# Side-chain changes in a nanobody against Death on curing protein

The target was the Death on curing protein from Bacillota.

Target sequence: MLICLTADHLVGLHRRIIAETGGPHGVRDLGGVQSAAARPFRTYDGQALYPTLEEKAAALAEGISRNHPFVDGNKRVAIAAGCLFLMLNGREITASEQEMERTAWALAVREIDLQQLADWFRQHSREKS

Starting nanobody sequence: QVQLQESGGGLVQPGGSLRLSCAASGFTIGDYPMYWVRQAPEKGLEWVSTIIKFPNYTYYKDSVKGRFTVSRDNAKNTLYLQMNSLKPEDAAQYYCARKSSSDPNVLYRGQGTQVTVSS

Modelled complex:
Amino acid sequence: MLICLTADHLVGLHRRIIAETGGPHGVRDLGGVQSAAARPFRTYDGQALYPTLEEKAAALAEGISRNHPFVDGNKRVAIAAGCLFLMLNGREITASEQEMERTAWALAVREIDLQQLADWFRQHSREKS
Amino acid sequence: QVQLQESGGGLVQPGGSLRLSCAASGFTIGDYPMYWVRQAPEKGLEWVSTIIKFPNYTYYKDSVKGRFTVSRDNAKNTLYLQMNSLKPEDAAQYYCARKSSSDPNVLYRGQGTQVTVSS
Repeated sequence: MLICLTADHLVGLHRRIIAETGGPHGVRDLGGVQSAAARPFRTYDGQALYPTLEEKAAALAEGISRNHPFVDGNKRVAIAAGCLFLMLNGREITASEQEMERTAWALAVREIDLQQLADWFRQHSREKS
Repeated sequence: QVQLQESGGGLVQPGGSLRLSCAASGFTIGDYPMYWVRQAPEKGLEWVSTIIKFPNYTYYKDSVKGRFTVSRDNAKNTLYLQMNSLKPEDAAQYYCARKSSSDPNVLYRGQGTQVTVSS
């Protein structure tokens, strides 16, 4: 059973992040949030574009980073949403806060692409034992 | 052996409340993400709620958000689902679950407890 994050979950995550870090609240583009939430489950010719859990997490994070749907905190929400998706689906996140911030920056400036981000999630998560 | 036992289901009128309990044994409930899932007749298994280890973050299917509250008591090794403002579409067999460590597509769950909502 695969648990999917909805736009409401992403708005809630954003609200929590802004409450912790400061900065202005607000959704600049709700359609951009909705598009990012749907991105992991897109298909082409009947086949999943992002078949693995890590690729789905990366697609979600990249969607938020590229769409910039929030007034503030887009980089943090992008990586946090990917991590939350993995945690809801049974993974434990092993990355430090510093590693997450570095990767959120690298994604935002397009230093890494979707597959590199999926590899990063794979290296910084594990199944609970 | 991982074991889960659900209880607290019953018949309730629309708008009523129920509290489901899930007694766990064979593992420490506070160390794992825990799930509530449900199954209506002739339907697939549906995710309802998750509570994640440290801190106790809770997440809900959108249609139950604001009406249902998941919680746990680590001292009793027990998971709860408080269900308020129940609707006919909430009627289902409810299960608590933990994902298998070796195969995340496999759920450890109990026998379930039936929730029926009718006037």

The structures and binding effects described here, however plausible, were computed rather than measured.

## 1. Tyr57→Ala

The first candidate shortened the binder's Tyr57 (numbering is sequential along each chain), a CDR2 residue that lay against target Arg16. Its predicted effect on binding was strongly unfavorable, and the starting design remained the reference.

Ala57 made no lasting contact, and the backbone hydrogen bond from binder Asp31 to target Lys128 also disappeared. A methyl group was probably too short to reach the arginine.

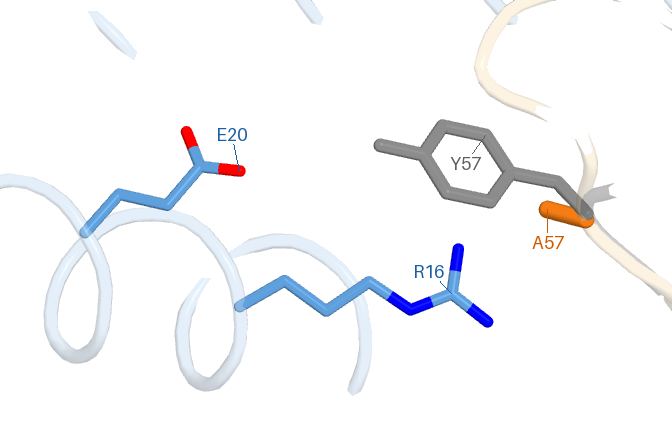
Tyr57→Ala is shown with the old side chain in gray, the new one in orange, and target Arg16 and Glu20 in blue. The close-ups each come from a single predicted structure, whose polar contacts are dashed; the text follows the consensus of the predictions, so the two can differ.

## 2. Lys99→Val

In the binder's CDR3, Lys99 hydrogen-bonded to the backbone of target Met1 and rested against Asn89. Once valine was introduced, the modelled interaction weakened sharply, and the change was dropped.

The candidate could not be placed reliably on the target. Valine has neither the reach nor the amino group of lysine, so loss of the bond to Met1 was a plausible cause.

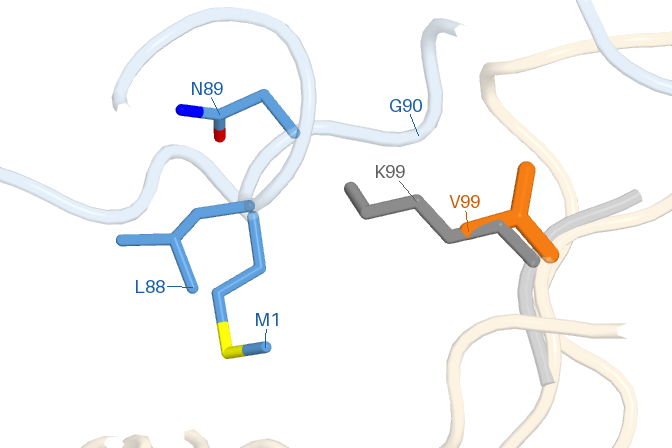
Lys99→Val is overlaid on the earlier design's pose, beside target Met1, Leu88, Asn89 and Gly90.

## 3. Asp31→Phe + Ser102→Asp

Asp31 of CDR1 formed a hydrogen bond through its backbone to target Lys128, while Ser102 of CDR3 only grazed target Glu127. Under these changes, the interface was predicted to become much weaker, and the reference stood.

No dependable binding arrangement emerged. Asp102 may have repelled Glu127, or the bulky phenylalanine may have disturbed CDR1, but neither change was tested alone.

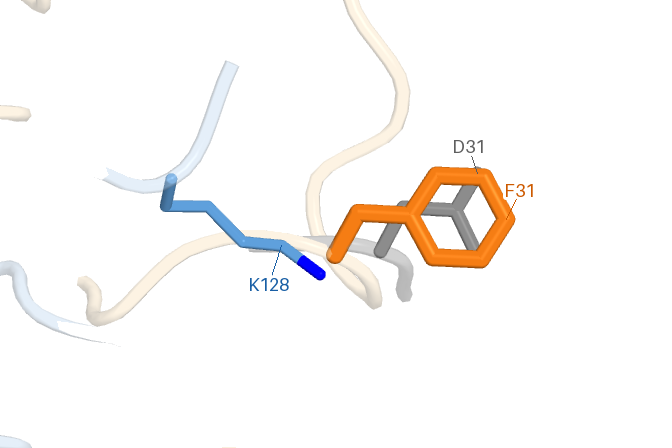
Asp31→Phe is shown with target Lys128.

## 4. Tyr32→Asp + Asn105→Trp

Tyr32 of CDR1 lay along target Lys128 and hydrogen-bonded to the backbone of Ser129, while Asn105 of CDR3 brushed target Met1. The pair of changes left the binder's computed hold far looser than that of the reference and was discarded.

Asp32 formed a salt bridge with Lys128, and Trp105 made a backbone-to-backbone hydrogen bond with Met1 while touching target Leu2. Binder Lys99 gained a hydrogen bond to target Asn89, and binder Leu107 reached Met1. These gains did not explain the outcome, a reminder that added contacts need not improve a design.

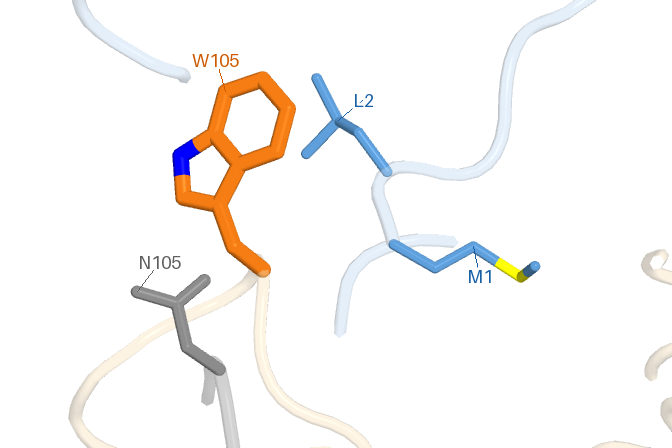
Asn105→Trp is shown with target Met1 and Leu2.

## 5. Tyr32→Leu + Ser102→His

This candidate replaced binder Tyr32, which contacted target Lys128 and Ser129, and binder Ser102, which scarcely reached Glu127. The prediction was a probable improvement in binding, and the candidate became the reference.

Leu32 stayed against Lys128 without bonding to Ser129, His102 had no steady partner, and binder Ser101 lost its hydrogen bond to the Lys128 backbone. Elsewhere in CDR3, Pro104 settled against target Leu2 and Leu53, and Asn105 formed a main-chain hydrogen bond with target Met1. The binder seemed to have traded polar contacts at the target's C-terminus for a better fit at its N-terminus, although neither change could be credited individually.

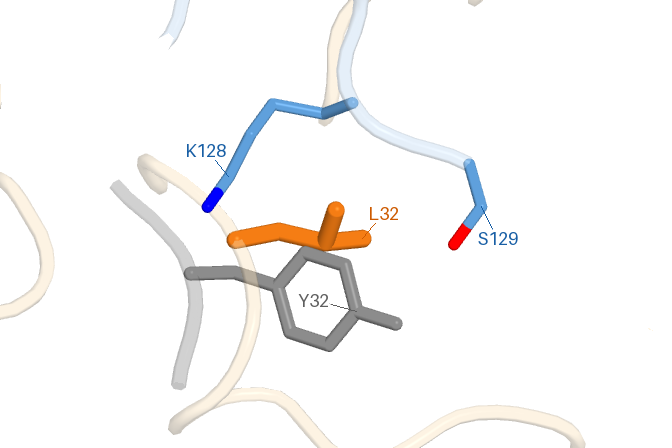
Tyr32→Leu is shown with target Lys128 and Ser129.

## 6. Tyr59→His

In the new reference, Tyr59 of CDR2 covered Leu84 and Leu88 on a target helix. Histidine was evaluated in its place, and the predicted effect on binding was strongly unfavorable, so tyrosine stayed.

The geometry of the complex was uncertain. A smaller, more polar ring was presumably a poor partner for the leucines.

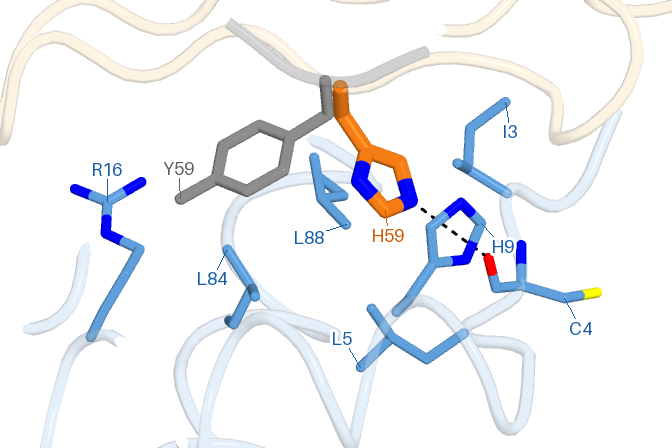
Tyr59→His is shown among target residues including His9, Arg16, Leu84 and Leu88.

## 7. Lys99→Gly + Asn105→Ser

Both CDR3 residues hydrogen-bonded to the backbone of target Met1, with Lys99 also touching target Asn89 and Asn105 touching target Leu2. Once the changes were introduced, the computed interaction weakened greatly, and neither was kept.

There was no trustworthy placement to inspect. Removal of the lysine side chain may have sufficed, given the result with valine, but the contribution of serine remained unknown.

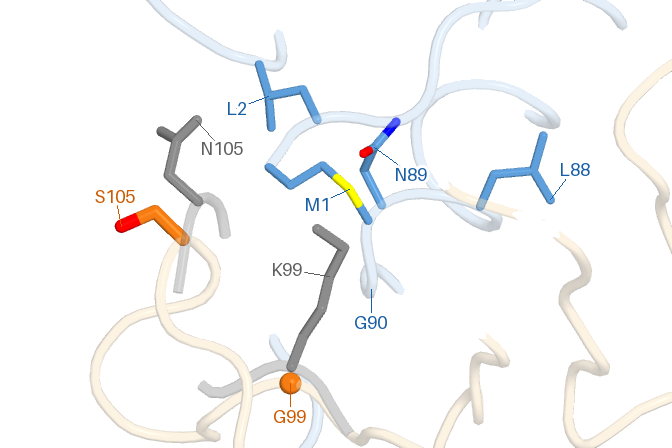
Lys99→Gly + Asn105→Ser is overlaid on the earlier design's pose, near target Met1, Leu2 and Asn89.

## 8. Asn105→Tyr

Here binder Asn105, which bonded to target Met1 through the main chain and leaned on Leu2, was changed alone. With tyrosine, the interface was expected to become stronger, and this candidate took over as the reference.

Tyr105 preserved the backbone bond and lay against both Met1 and Leu2, although binder Tyr35 lost a hydrogen bond to the backbone of target Gly90. The broad ring probably covered the hydrophobic N-terminal residues better than the small amide had. Tryptophan had been tried only alongside Tyr32→Asp and in a different background, so it offered no clean comparison.

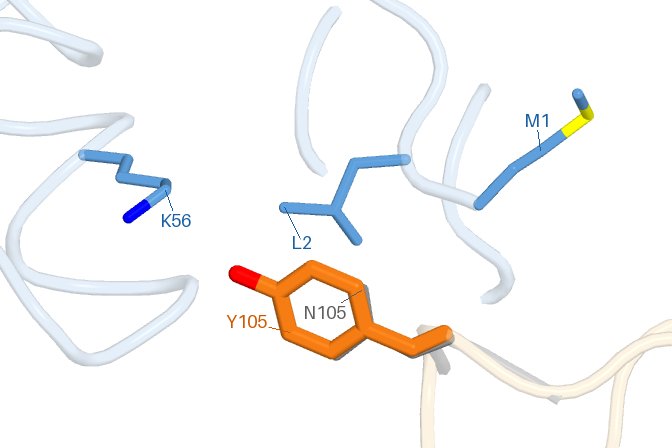
Asn105→Tyr is shown with target Met1, Leu2 and Lys56.

## 9. Tyr35→Phe + Tyr105→Asp

Tyr35 of CDR1 touched target Ile3 and Leu88 and hydrogen-bonded to the Leu88 backbone, while binder Tyr105 engaged Met1 and Leu2. These changes left the predicted hold on the target much looser, and both tyrosines were retained.

The contacts could not be assigned with confidence. Phenylalanine lacks the hydroxyl needed for the Leu88 bond, and aspartate would put a charge beside hydrophobic side chains. Either could have been responsible.

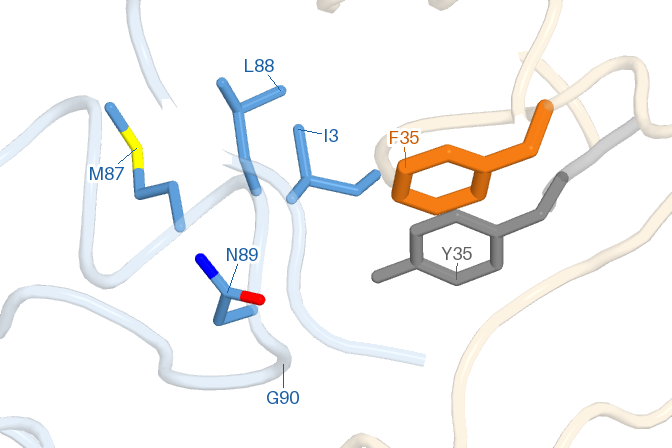
Tyr35→Phe is shown with target Ile3 and the stretch from Met87 to Gly90.

## 10. Pro33→Asp + Pro104→Ile

Pro33 of CDR1 made only glancing contact with target Met87 and Lys128, whereas Pro104 of CDR3 sat against target Leu2 and Leu53. The computed verdict was a probable large impairment of binding, and the reference was unchanged.

No convincing complex was obtained. Because proline restricts the backbone, the replacements may have loosened the loops, though the new charge at position 33 was another possible cause.

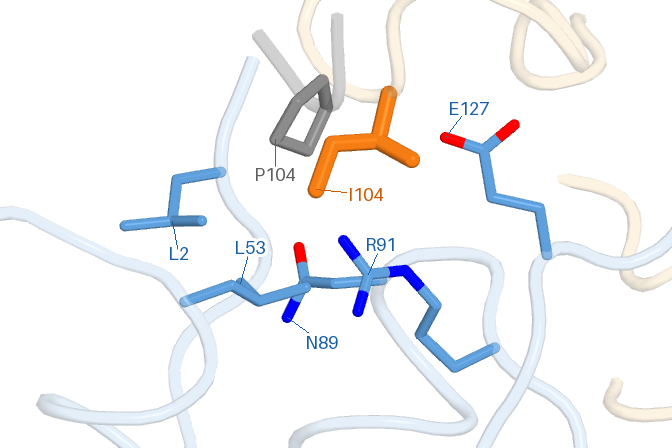
Pro104→Ile is shown with target Leu2, Leu53, Asn89, Arg91 and Glu127.

## 11. Tyr35→Ile + Lys99→Thr

Binder Tyr35 and Lys99 hydrogen-bonded to the target backbone at Leu88 and Met1, respectively, and also contacted Ile3 and Asn89. Their joint replacement was assessed as strongly unfavorable for predicted binding and was not carried forward.

The binder's position was again unresolved. Isoleucine cannot form a side-chain hydrogen bond, and threonine was probably too short to stand in for lysine, but their effects could not be separated.

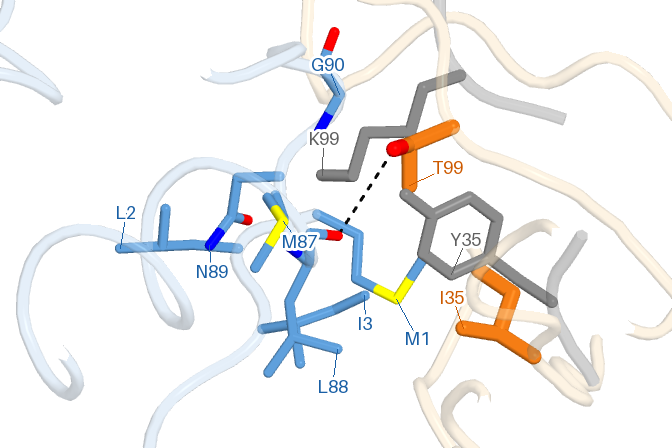
Tyr35→Ile + Lys99→Thr is shown with target residues including Met1, Ile3, Leu88 and Asn89.

## 12. Tyr105→Met

Binder Tyr105 covered target Met1 and Leu2 and shared a backbone hydrogen bond with Met1. Once methionine was introduced, the modelled interaction weakened, and the reference was kept.

Met105 maintained those contacts, but the neighboring Pro104 lost touch with target Leu2. A flexible chain may have supported the loop less well than the rigid ring.

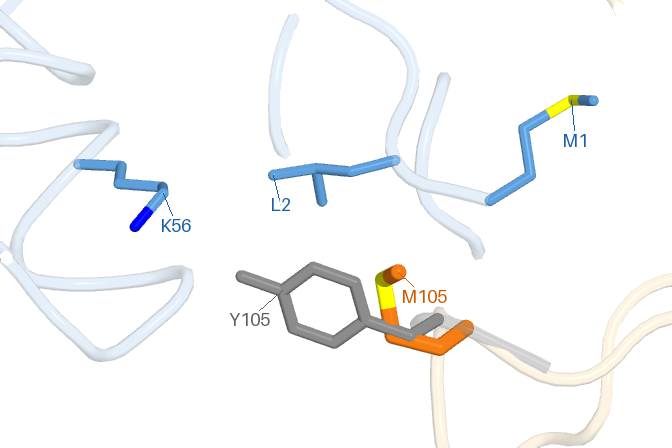
Tyr105→Met is shown with target Met1, Leu2 and Lys56.

## 13. Thr50→Leu + Ile52→Leu

In CDR2, Thr50 touched target Leu88, and Ile52 touched both Met87 and Leu88. With leucine at each position, the interface was predicted to become far weaker, and the candidate was set aside.

Both leucines kept the earlier partners, and Leu50 also reached target Ile3, so the contacts did not account for the result. Crowding around Leu88 was one possibility.

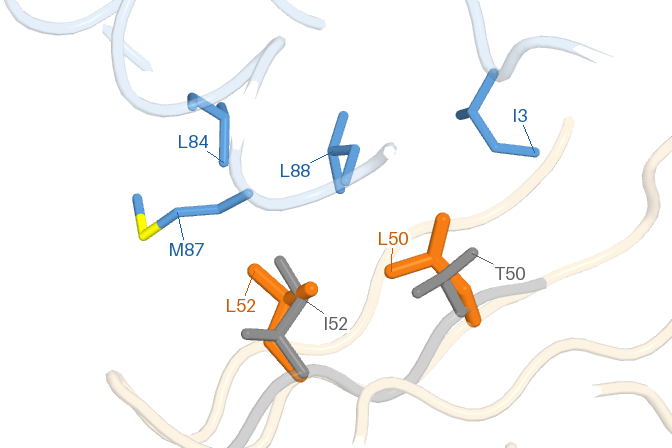
Thr50→Leu + Ile52→Leu is shown with target Ile3, Leu84, Met87 and Leu88.

## 14. Tyr105→Ile

This candidate replaced the binder's ring over target Met1 and Leu2 with a branched aliphatic side chain. The change left the expected hold far looser than that of the reference and was rejected.

Ile105 kept the backbone bond to Met1 but no longer nestled against either residue, and binder Pro104 also lost Leu2. Hydrophobicity alone seemed insufficient, since the longer methionine had preserved more of the packing and cost less.

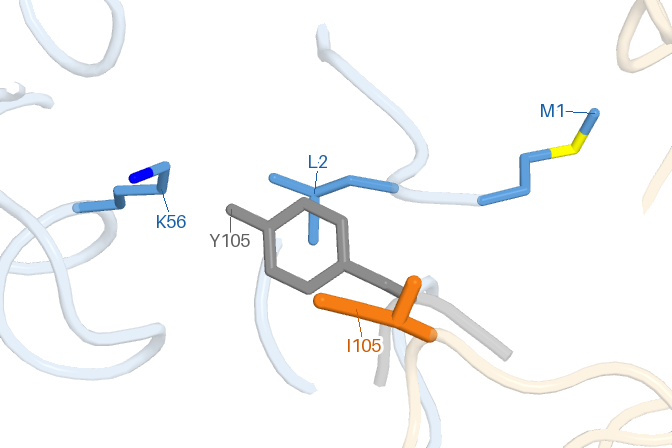
Tyr105→Ile is shown with target Met1, Leu2 and Lys56.

## 15. Leu107→Ile

Leu107 of CDR3, which rested against target Met1, was exchanged for its isomer. For predicted binding this was a probable wash, and the reference kept leucine.

Ile107 had no persistent contact with the target, suggesting that this particular contact with Met1 contributed little.

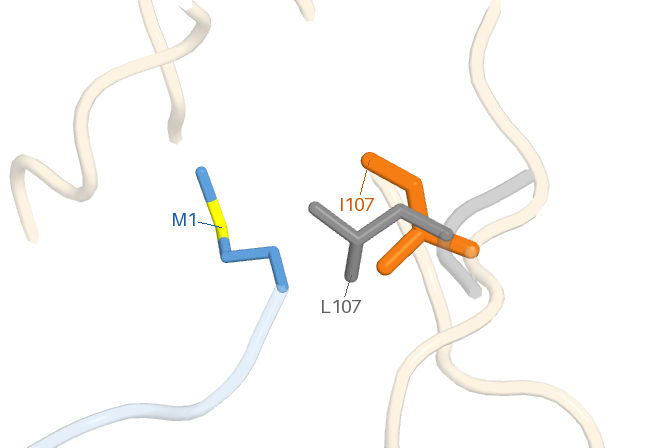
Leu107→Ile is shown with target Met1.

## The best design and what the predictions favored

The best design was candidate 8, carrying Tyr32→Leu + Ser102→His + Asn105→Tyr. It was predicted to be far better than the starting nanobody, and its interface was modelled with confidence.

Final sequence: QVQLQESGGGLVQPGGSLRLSCAASGFTIGDLPMYWVRQAPEKGLEWVSTIIKFPNYTYYKDSVKGRFTVSRDNAKNTLYLQMNSLKPEDAAQYYCARKSSHDPYVLYRGQGTQVTVSS

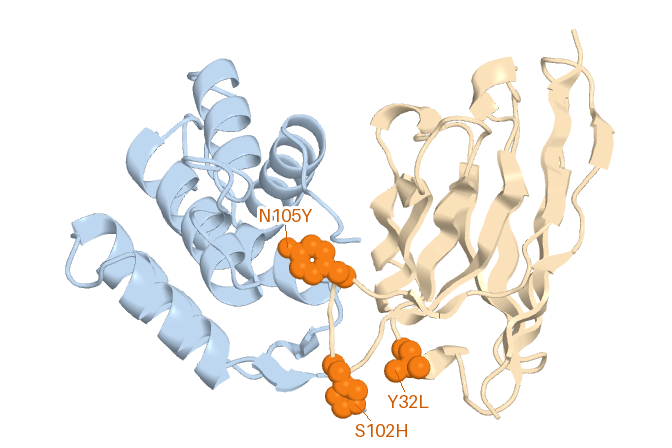
The final complex is shown with the target in pale blue, the binder in pale orange, and side chains that differ from the start as orange spheres.

The predictions favored a binder that enclosed the target's N-terminus. This called for lysine at binder position 99 to reach the Met1 backbone, and a broad ring at 105, where tyrosine did best, to cover Met1 and Leu2 alongside a main-chain hydrogen bond. Binder Pro104 added contact with Leu2 and Leu53, while position 107 accepted leucine or isoleucine.

They also favored close packing around target Leu88, supplied by binder Tyr35 with its hydroxyl, the branched Thr50 and Ile52, and the aromatic Tyr59. Of these, only Tyr59 was tested alone. Framework residues Leu45, Trp47, Tyr60 and Asp62 contacted the target between Met1 and His9 but were never varied.

The predictions argued against shortening Lys99, putting histidine at 59, or making position 105 aliphatic. Trimming Tyr57 was costly in the starting design, although that residue was not among the final contacts. Paired changes gave less direct warnings against new aspartates in the loops, loss of the prolines, and leucines at 50 and 52.